Mutational analysis of an antibody Fv designed against a winged helix-turn-helix regulator

The starting design was an antibody Fv modelled against a winged helix-turn-helix transcriptional regulator from Rhodospirillales, with both chains resting on a largely helical surface. All structures and binding outcomes described here came from prediction, and none was measured.

Target sequence: MSTSKKIMSDILDETGGCVCLNLRGAARAVTQFYDGILKPSGLKVTQFSVLAAVATEGLASMTTISKTLVMDRTTLTRNLKPLFDRGLVKEGKNGADRRQRQISLTREGQAALSKALPLWEEAQKQFLSGIGYARWQGMLRLLNETIKLSN

Starting design: VH: EVQLVESGPALVKPTQTLTLTCSFSGFDVETQLVIISWIRQPPGKALEWLALIFIGSGDKYITYSSSLKTRLTISKDTSKSQVVLTMTNMDPVDTATYYCARVYLDAYRGLLPLGLWGRGTLVTVSS VL: QPVLTQPPSASGTPGQRVTISCSGSSSSFADYFVSWYQQVPGTAPKLLIYGNFFRPSGVPDRFSGSKSATSASLAISGLQSEDEADYYCAASEGPNSRVWVFGGGTKLTVL

Residues were numbered sequentially along each chain, not by an antibody scheme. CDR-H1 lay against target Gly58 and Leu105 to Arg107, CDR-H2 against Gln110, Leu117 and Pro118, and CDR-H3 against Thr56, Leu69, Val70 and Trp120. The light chain covered the target from Glu121 to Asn144. Each candidate was built on, and compared with, the best design so far, termed the baseline.

Applied to the baseline, light-chain Arg98 to Gly was predicted to disfavor binding strongly. This CDR-L3 arginine had formed a salt bridge with target Glu121, whereas the glycine variant could not be placed reliably. Loss of the charge pair, perhaps with added loop flexibility, was a plausible cause.

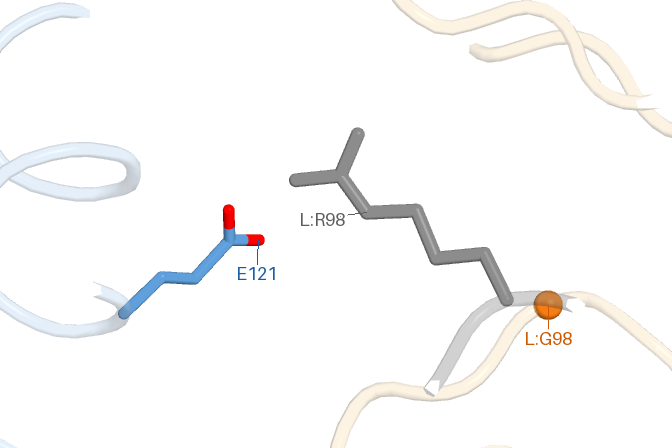
Light-chain Arg98 to Gly beside target Glu121, with the old side chain in gray, the new residue in orange and the target in blue. The close-ups each come from a single predicted structure, whose polar contacts are dashed; the text counts only contacts that most of the models share.

Light-chain Phe53 to Trp appeared neutral in the predictions and was not retained. In CDR-L2, the phenylalanine had rested on target Leu140 and Arg141, and the tryptophan kept Arg141 while exchanging Leu140 for Gln137. The site seemed to accept either aromatic ring.

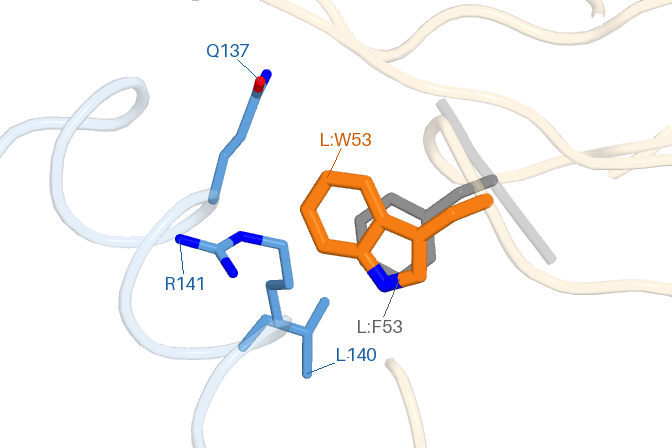
Light-chain Phe53 to Trp with target Gln137, Leu140 and Arg141.

Light-chain Asn96 to Leu was expected to raise affinity, and it entered the baseline. The CDR-L3 asparagine had touched only target Gln124, while leucine also reached Trp120 and Glu121. A nonpolar side chain probably suited the indole ring and the aliphatic stems of its polar neighbors.

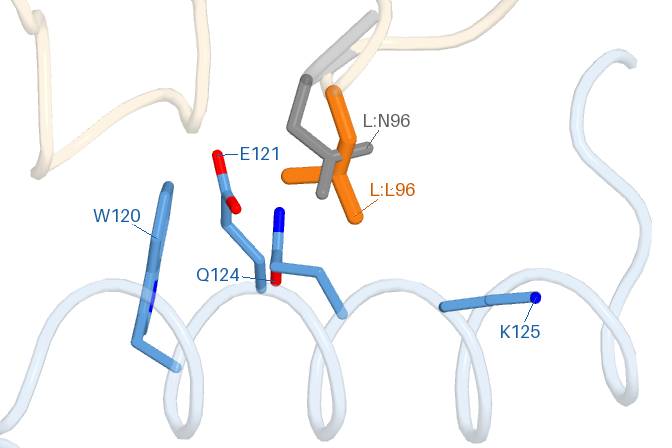
Light-chain Asn96 to Leu with target Trp120, Glu121, Gln124 and Lys125.

Swapped into the baseline, light-chain Phe53 to Leu severely impaired modelled binding. The ring, which now lay on target Arg141 and Asn144, gave way to a leucine touching only Gln137, and light-chain Phe33 lost target Trp136. Since tryptophan had been tolerated, the position seemed to need a broad aromatic face more than hydrophobicity alone.

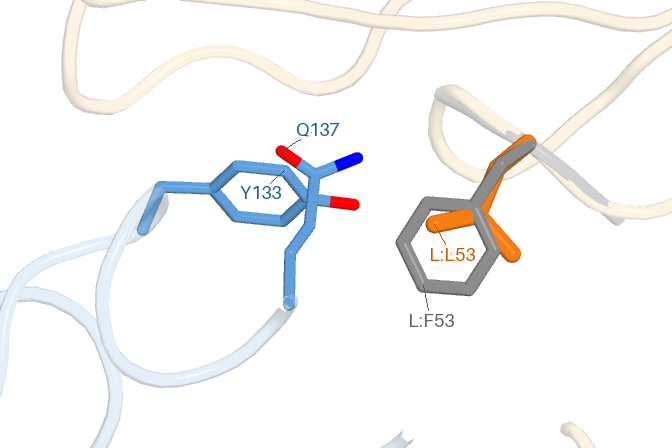
Light-chain Phe53 to Leu near target Tyr133 and Gln137, with the old binder overlaid on the new pose.

For the candidate combining heavy-chain Leu33 to Met, heavy-chain Phe54 to Tyr and light-chain Gly94 to Asp, predicted affinity declined. The CDR-H1 methionine sat more closely on target Ala55 and Leu113, and the CDR-L3 aspartate on Tyr133. The CDR-H2 tyrosine kept target Leu117 and added hydrogen bonds to Gln110 and Ser114. These gains did not explain the decline, and no single mutation could be blamed.

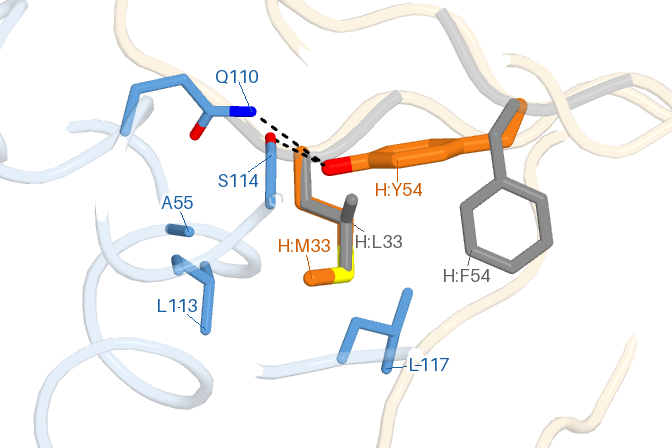
Heavy-chain Leu33 to Met and Phe54 to Tyr with target Ala55, Gln110, Leu113, Ser114 and Leu117.

With light-chain Asn52 to Leu in place, the target was predicted to be engaged less well than by the baseline. The CDR-L2 asparagine had hydrogen-bonded to target Gln137, against which leucine could only pack, and the backbone bond from light-chain Ala30 to that glutamine also disappeared. Its amide apparently favored polar partners.

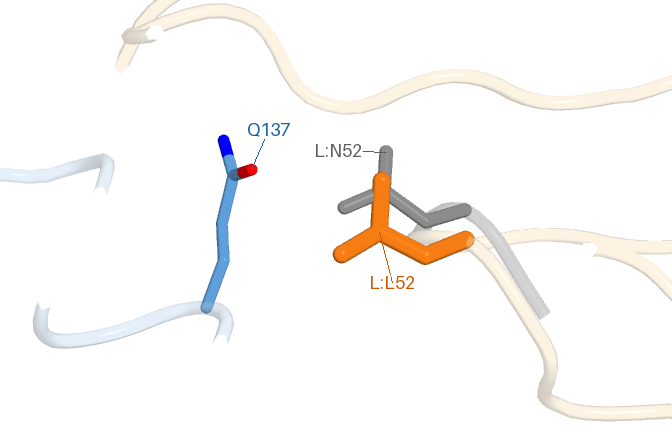
Light-chain Asn52 to Leu beside target Gln137.

Heavy-chain Ser57 to Met, applied to the baseline, favored computed binding and was carried forward. The CDR-H2 serine had by now only grazed target Gln110, Ala111 and Ser114, whereas methionine settled against Ser114. The longer side chain may have filled space along this helix, although heavy-chain Tyr61 lost its contact with target Pro118.

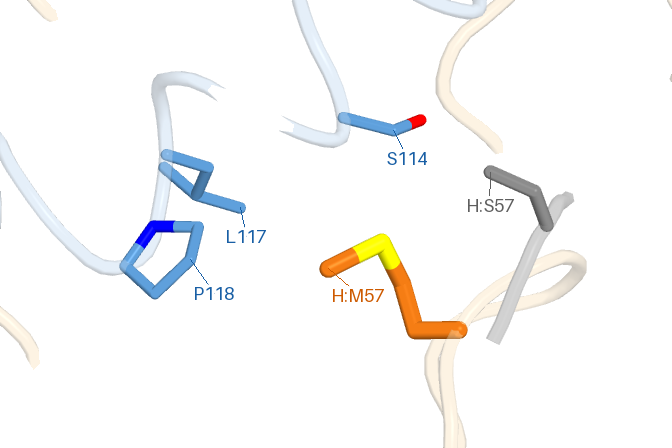
Heavy-chain Ser57 to Met with target Ser114, Leu117 and Pro118, the old binder being overlaid on the new pose.

In the calculations, heavy-chain Leu105 to Phe appeared neutral, so the baseline stood. The CDR-H3 backbone kept its hydrogen bond to target Thr56, and the ring added contacts with Phe48, Ala52, Leu117 and Trp120. This hydrophobic pocket had room for phenylalanine, but the contacts did not reveal why filling it brought no gain.

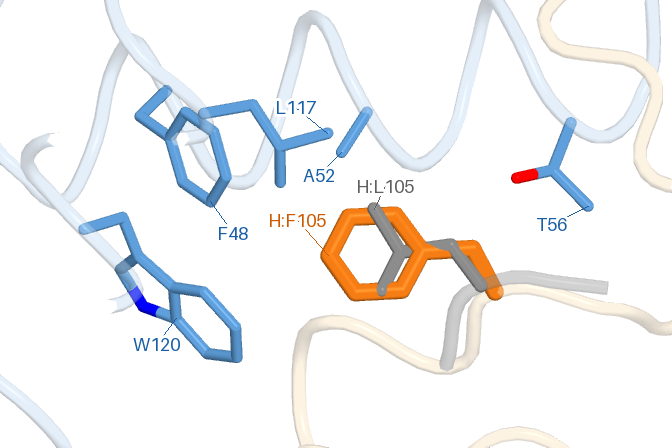
Heavy-chain Leu105 to Phe among target Phe48, Ala52, Thr56, Leu117 and Trp120.

Heavy-chain Phe54 to Leu was expected to lower affinity. The phenylalanine had packed against target Leu117, which the smaller leucine scarcely reached, suggesting that the ring was needed to span the gap to this hydrophobic residue.

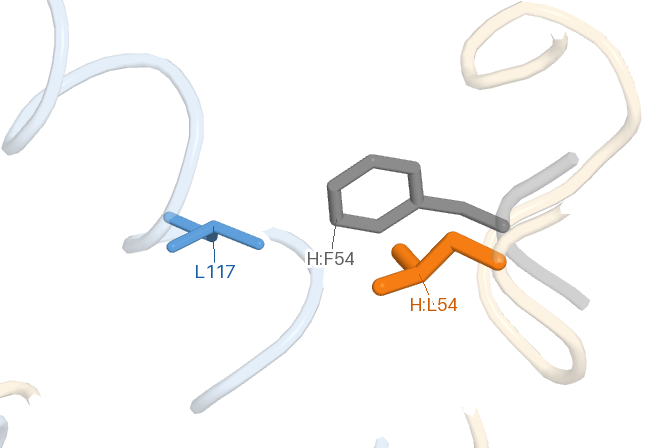
Heavy-chain Phe54 to Leu beside target Leu117.

Introduced together, heavy-chain Phe54 to Tyr, Tyr104 to Arg and Leu105 to Phe impaired predicted binding. In CDR-H3, the arginine preserved packing on target Thr56 and added a salt bridge to Glu57, while the phenylalanine again occupied the pocket. The new tyrosine, however, only brushed target Leu117, and contacts elsewhere with Leu69, Trp136 and Asn144 were lost. Both candidates bearing this tyrosine had fared worse, though neither isolated it.

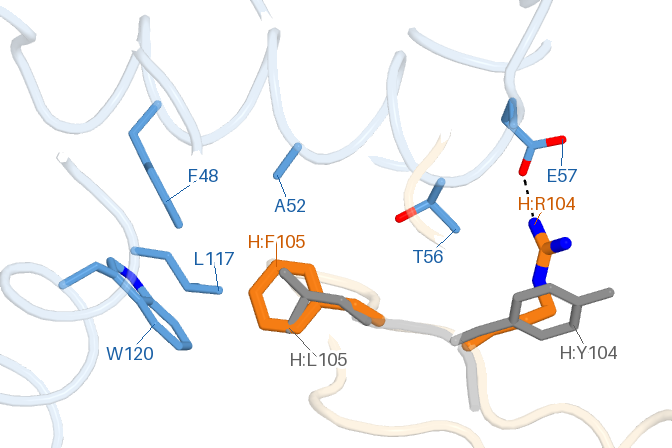
Heavy-chain Tyr104 to Arg and Leu105 to Phe with target Phe48, Ala52, Thr56, Glu57, Leu117 and Trp120.

For the light-chain Arg98 to Val candidate, computed affinity fell. Valine found no stable contact to replace the salt bridge to target Glu121, and heavy-chain Tyr61 stopped packing on that glutamate. Taken with the glycine result, this pointed to a need for arginine's reach and charge.

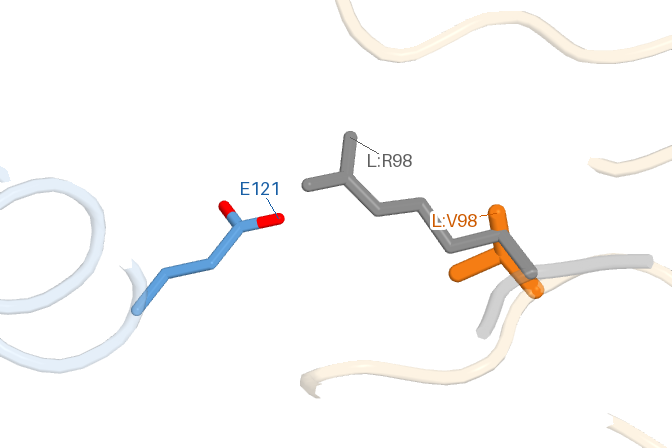
Light-chain Arg98 to Val near target Glu121.

With heavy-chain Val29 to Ile in place, the modelled target was engaged about as well as before, and the mutation was not kept. Neither residue at this CDR-H1 position made lasting contact with the target, which probably explained why an extra methylene mattered little.

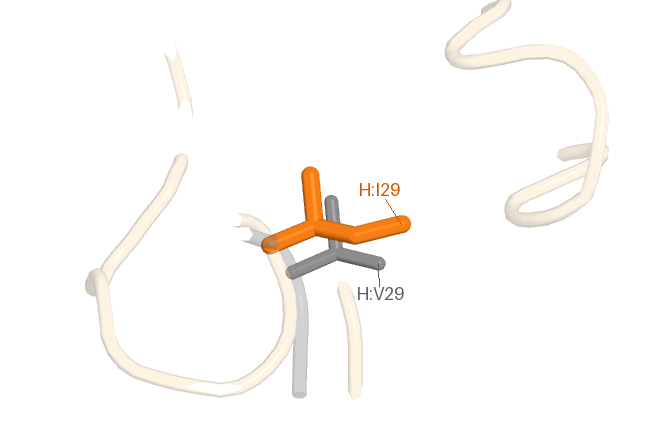
Heavy-chain Val29 to Ile, with no target residue close enough to draw.

Applied jointly, heavy-chain Leu105 to Val, heavy-chain Ala107 to Leu and light-chain Phe33 to Gly were predicted to disfavor binding heavily. The valine touched target Thr56 but lacked the backbone hydrogen bond, while the new CDR-H3 leucine pressed more closely than alanine on Ala52 and Trp120. In CDR-L1, glycine removed a ring that had covered target Trp136, Gln137 and Leu140, and heavy-chain Tyr61 also parted from target Glu121. The missing ring and hydrogen bonds were likely contributors, but their effects could not be separated.

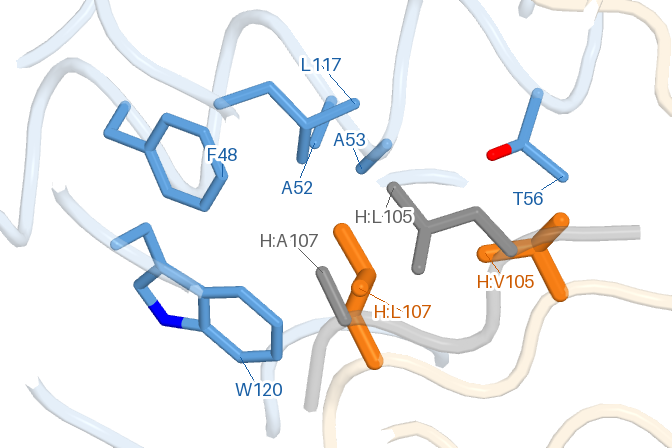
Heavy-chain Leu105 to Val and Ala107 to Leu with target Phe48, Ala52, Thr56, Leu117 and Trp120.

Heavy-chain Gly56 to Asn, Tyr104 to Arg and Leu105 to Phe together appeared to boost predicted binding, and all three joined the baseline. The CDR-H2 asparagine met target Gln110, where glycine had made no stable contact. The arginine again paired with target Glu57, the phenylalanine filled the pocket, and heavy-chain Met57 and Tyr61 both gained target Leu117. The same CDR-H3 pair had fared worse alongside heavy-chain Tyr54, so the difference could have reflected the retained Phe54, the new Asn56, or both.

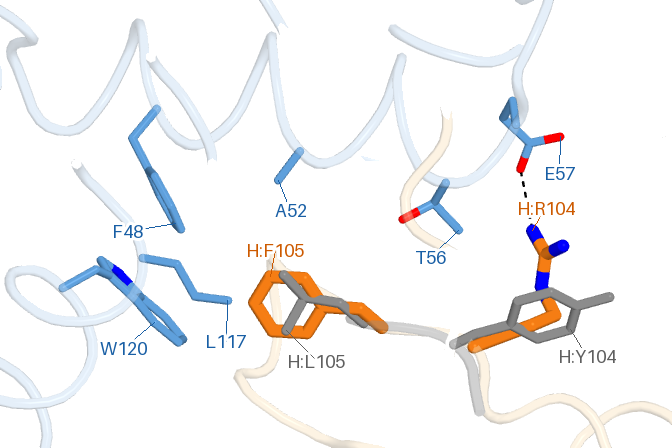
Heavy-chain Tyr104 to Arg and Leu105 to Phe among target Phe48, Ala52, Thr56, Glu57, Leu117 and Trp120.

Heavy-chain Tyr61 to Ile was expected to lower affinity sharply. This CDR-H2 tyrosine had lain across target Leu117 and Glu121 and hydrogen-bonded to the latter. Isoleucine, shorter and without a hydroxyl, held neither, which probably accounted for the loss.

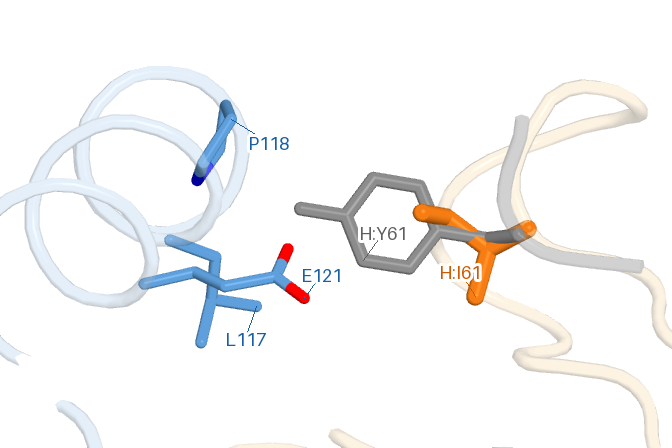
Heavy-chain Tyr61 to Ile with target Leu117, Pro118 and Glu121.

Swapped into the baseline, heavy-chain Ala107 to Leu, heavy-chain Tyr108 to Gly and light-chain Phe53 to Leu impaired modelled binding. The heavy-chain leucine gained packing on target Phe48, Ser49 and Trp120, but the adjacent glycine gave up Leu69 and Val70, and the light-chain leucine lost Arg141 and Asn144. Because the light-chain mutation had been harmful alone, the effect of the other two remained uncertain.

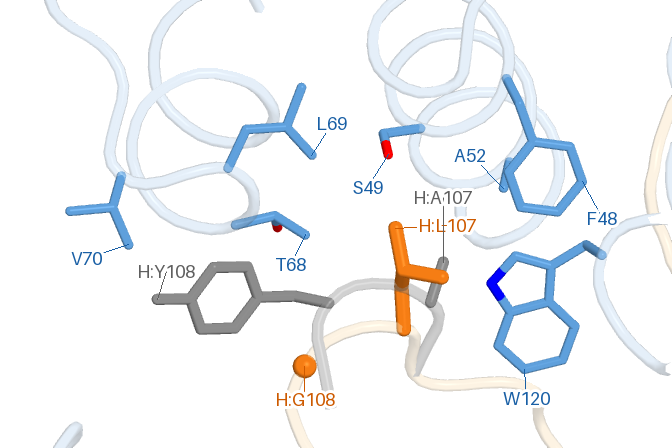
Heavy-chain Ala107 to Leu and Tyr108 to Gly with target Phe48, Ser49, Leu69, Val70 and Trp120.

For the heavy-chain Tyr61 to Arg candidate, predicted affinity declined steeply. Arginine formed a salt bridge with target Glu121 but did not reproduce the tyrosine's packing, while heavy-chain Phe54 and Asn56 lost target Leu117 and Gln110, respectively. Neither a charged nor an aliphatic side chain seemed able to replace a ring that both packed and hydrogen-bonded.

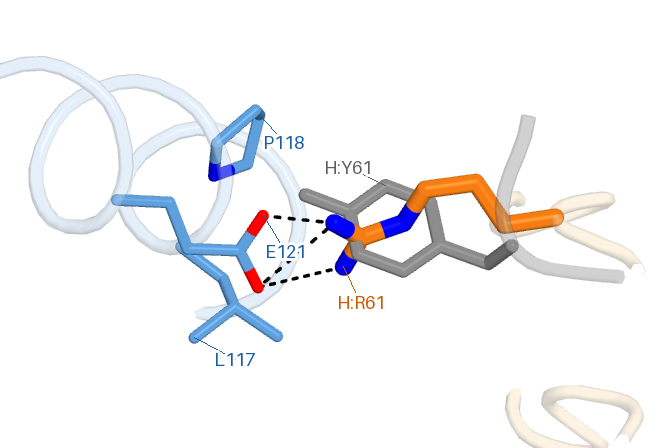
Heavy-chain Tyr61 to Arg with target Leu117, Pro118 and Glu121.

The best design overall therefore carried light-chain Asn96 to Leu and heavy-chain Gly56 to Asn, Ser57 to Met, Tyr104 to Arg and Leu105 to Phe. It was predicted to bind far better than the starting design, and its interface was modelled with confidence.

Final design: VH: EVQLVESGPALVKPTQTLTLTCSFSGFDVETQLVIISWIRQPPGKALEWLALIFINMGDKYITYSSSLKTRLTISKDTSKSQVVLTMTNMDPVDTATYYCARVRFDAYRGLLPLGLWGRGTLVTVSS VL: QPVLTQPPSASGTPGQRVTISCSGSSSSFADYFVSWYQQVPGTAPKLLIYGNFFRPSGVPDRFSGSKSATSASLAISGLQSEDEADYYCAASEGPLSRVWVFGGGTKLTVL

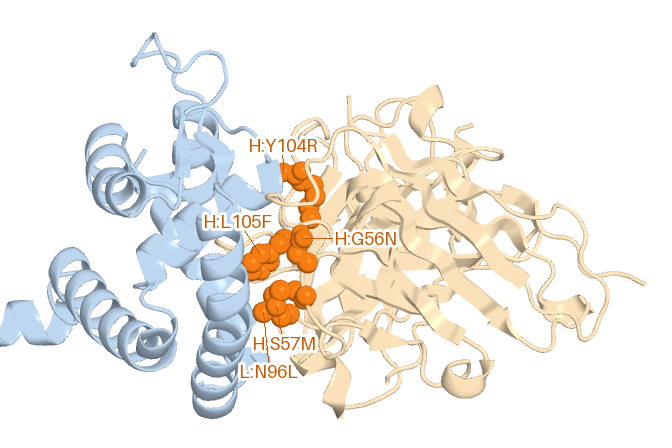
The final complex, with the target in pale blue, the binder in pale orange and the side chains differing from the start as orange spheres.

Overall, the predictions favored close coverage of the target helix bearing Ser114, Leu117, Trp120 and Glu121. This meant phenylalanine at heavy-chain 54, tyrosine at heavy-chain 61, arginine at light-chain 98, and nonpolar side chains in place of small polar ones at heavy-chain 57 and light-chain 96. Along target Trp136 to Asn144, they favored a hydrogen-bonding residue at light-chain 52 and an aromatic ring at light-chain 53, and probably at light-chain 33. Heavy-chain Asn56, Arg104 and Phe105, facing target Gln110, Glu57 and the hydrophobic pocket, were favored only as a set. The predictions argued against replacing interface rings with smaller side chains, removing the polar partners of target Glu121 and Gln137, and assuming that added contacts alone would improve a design.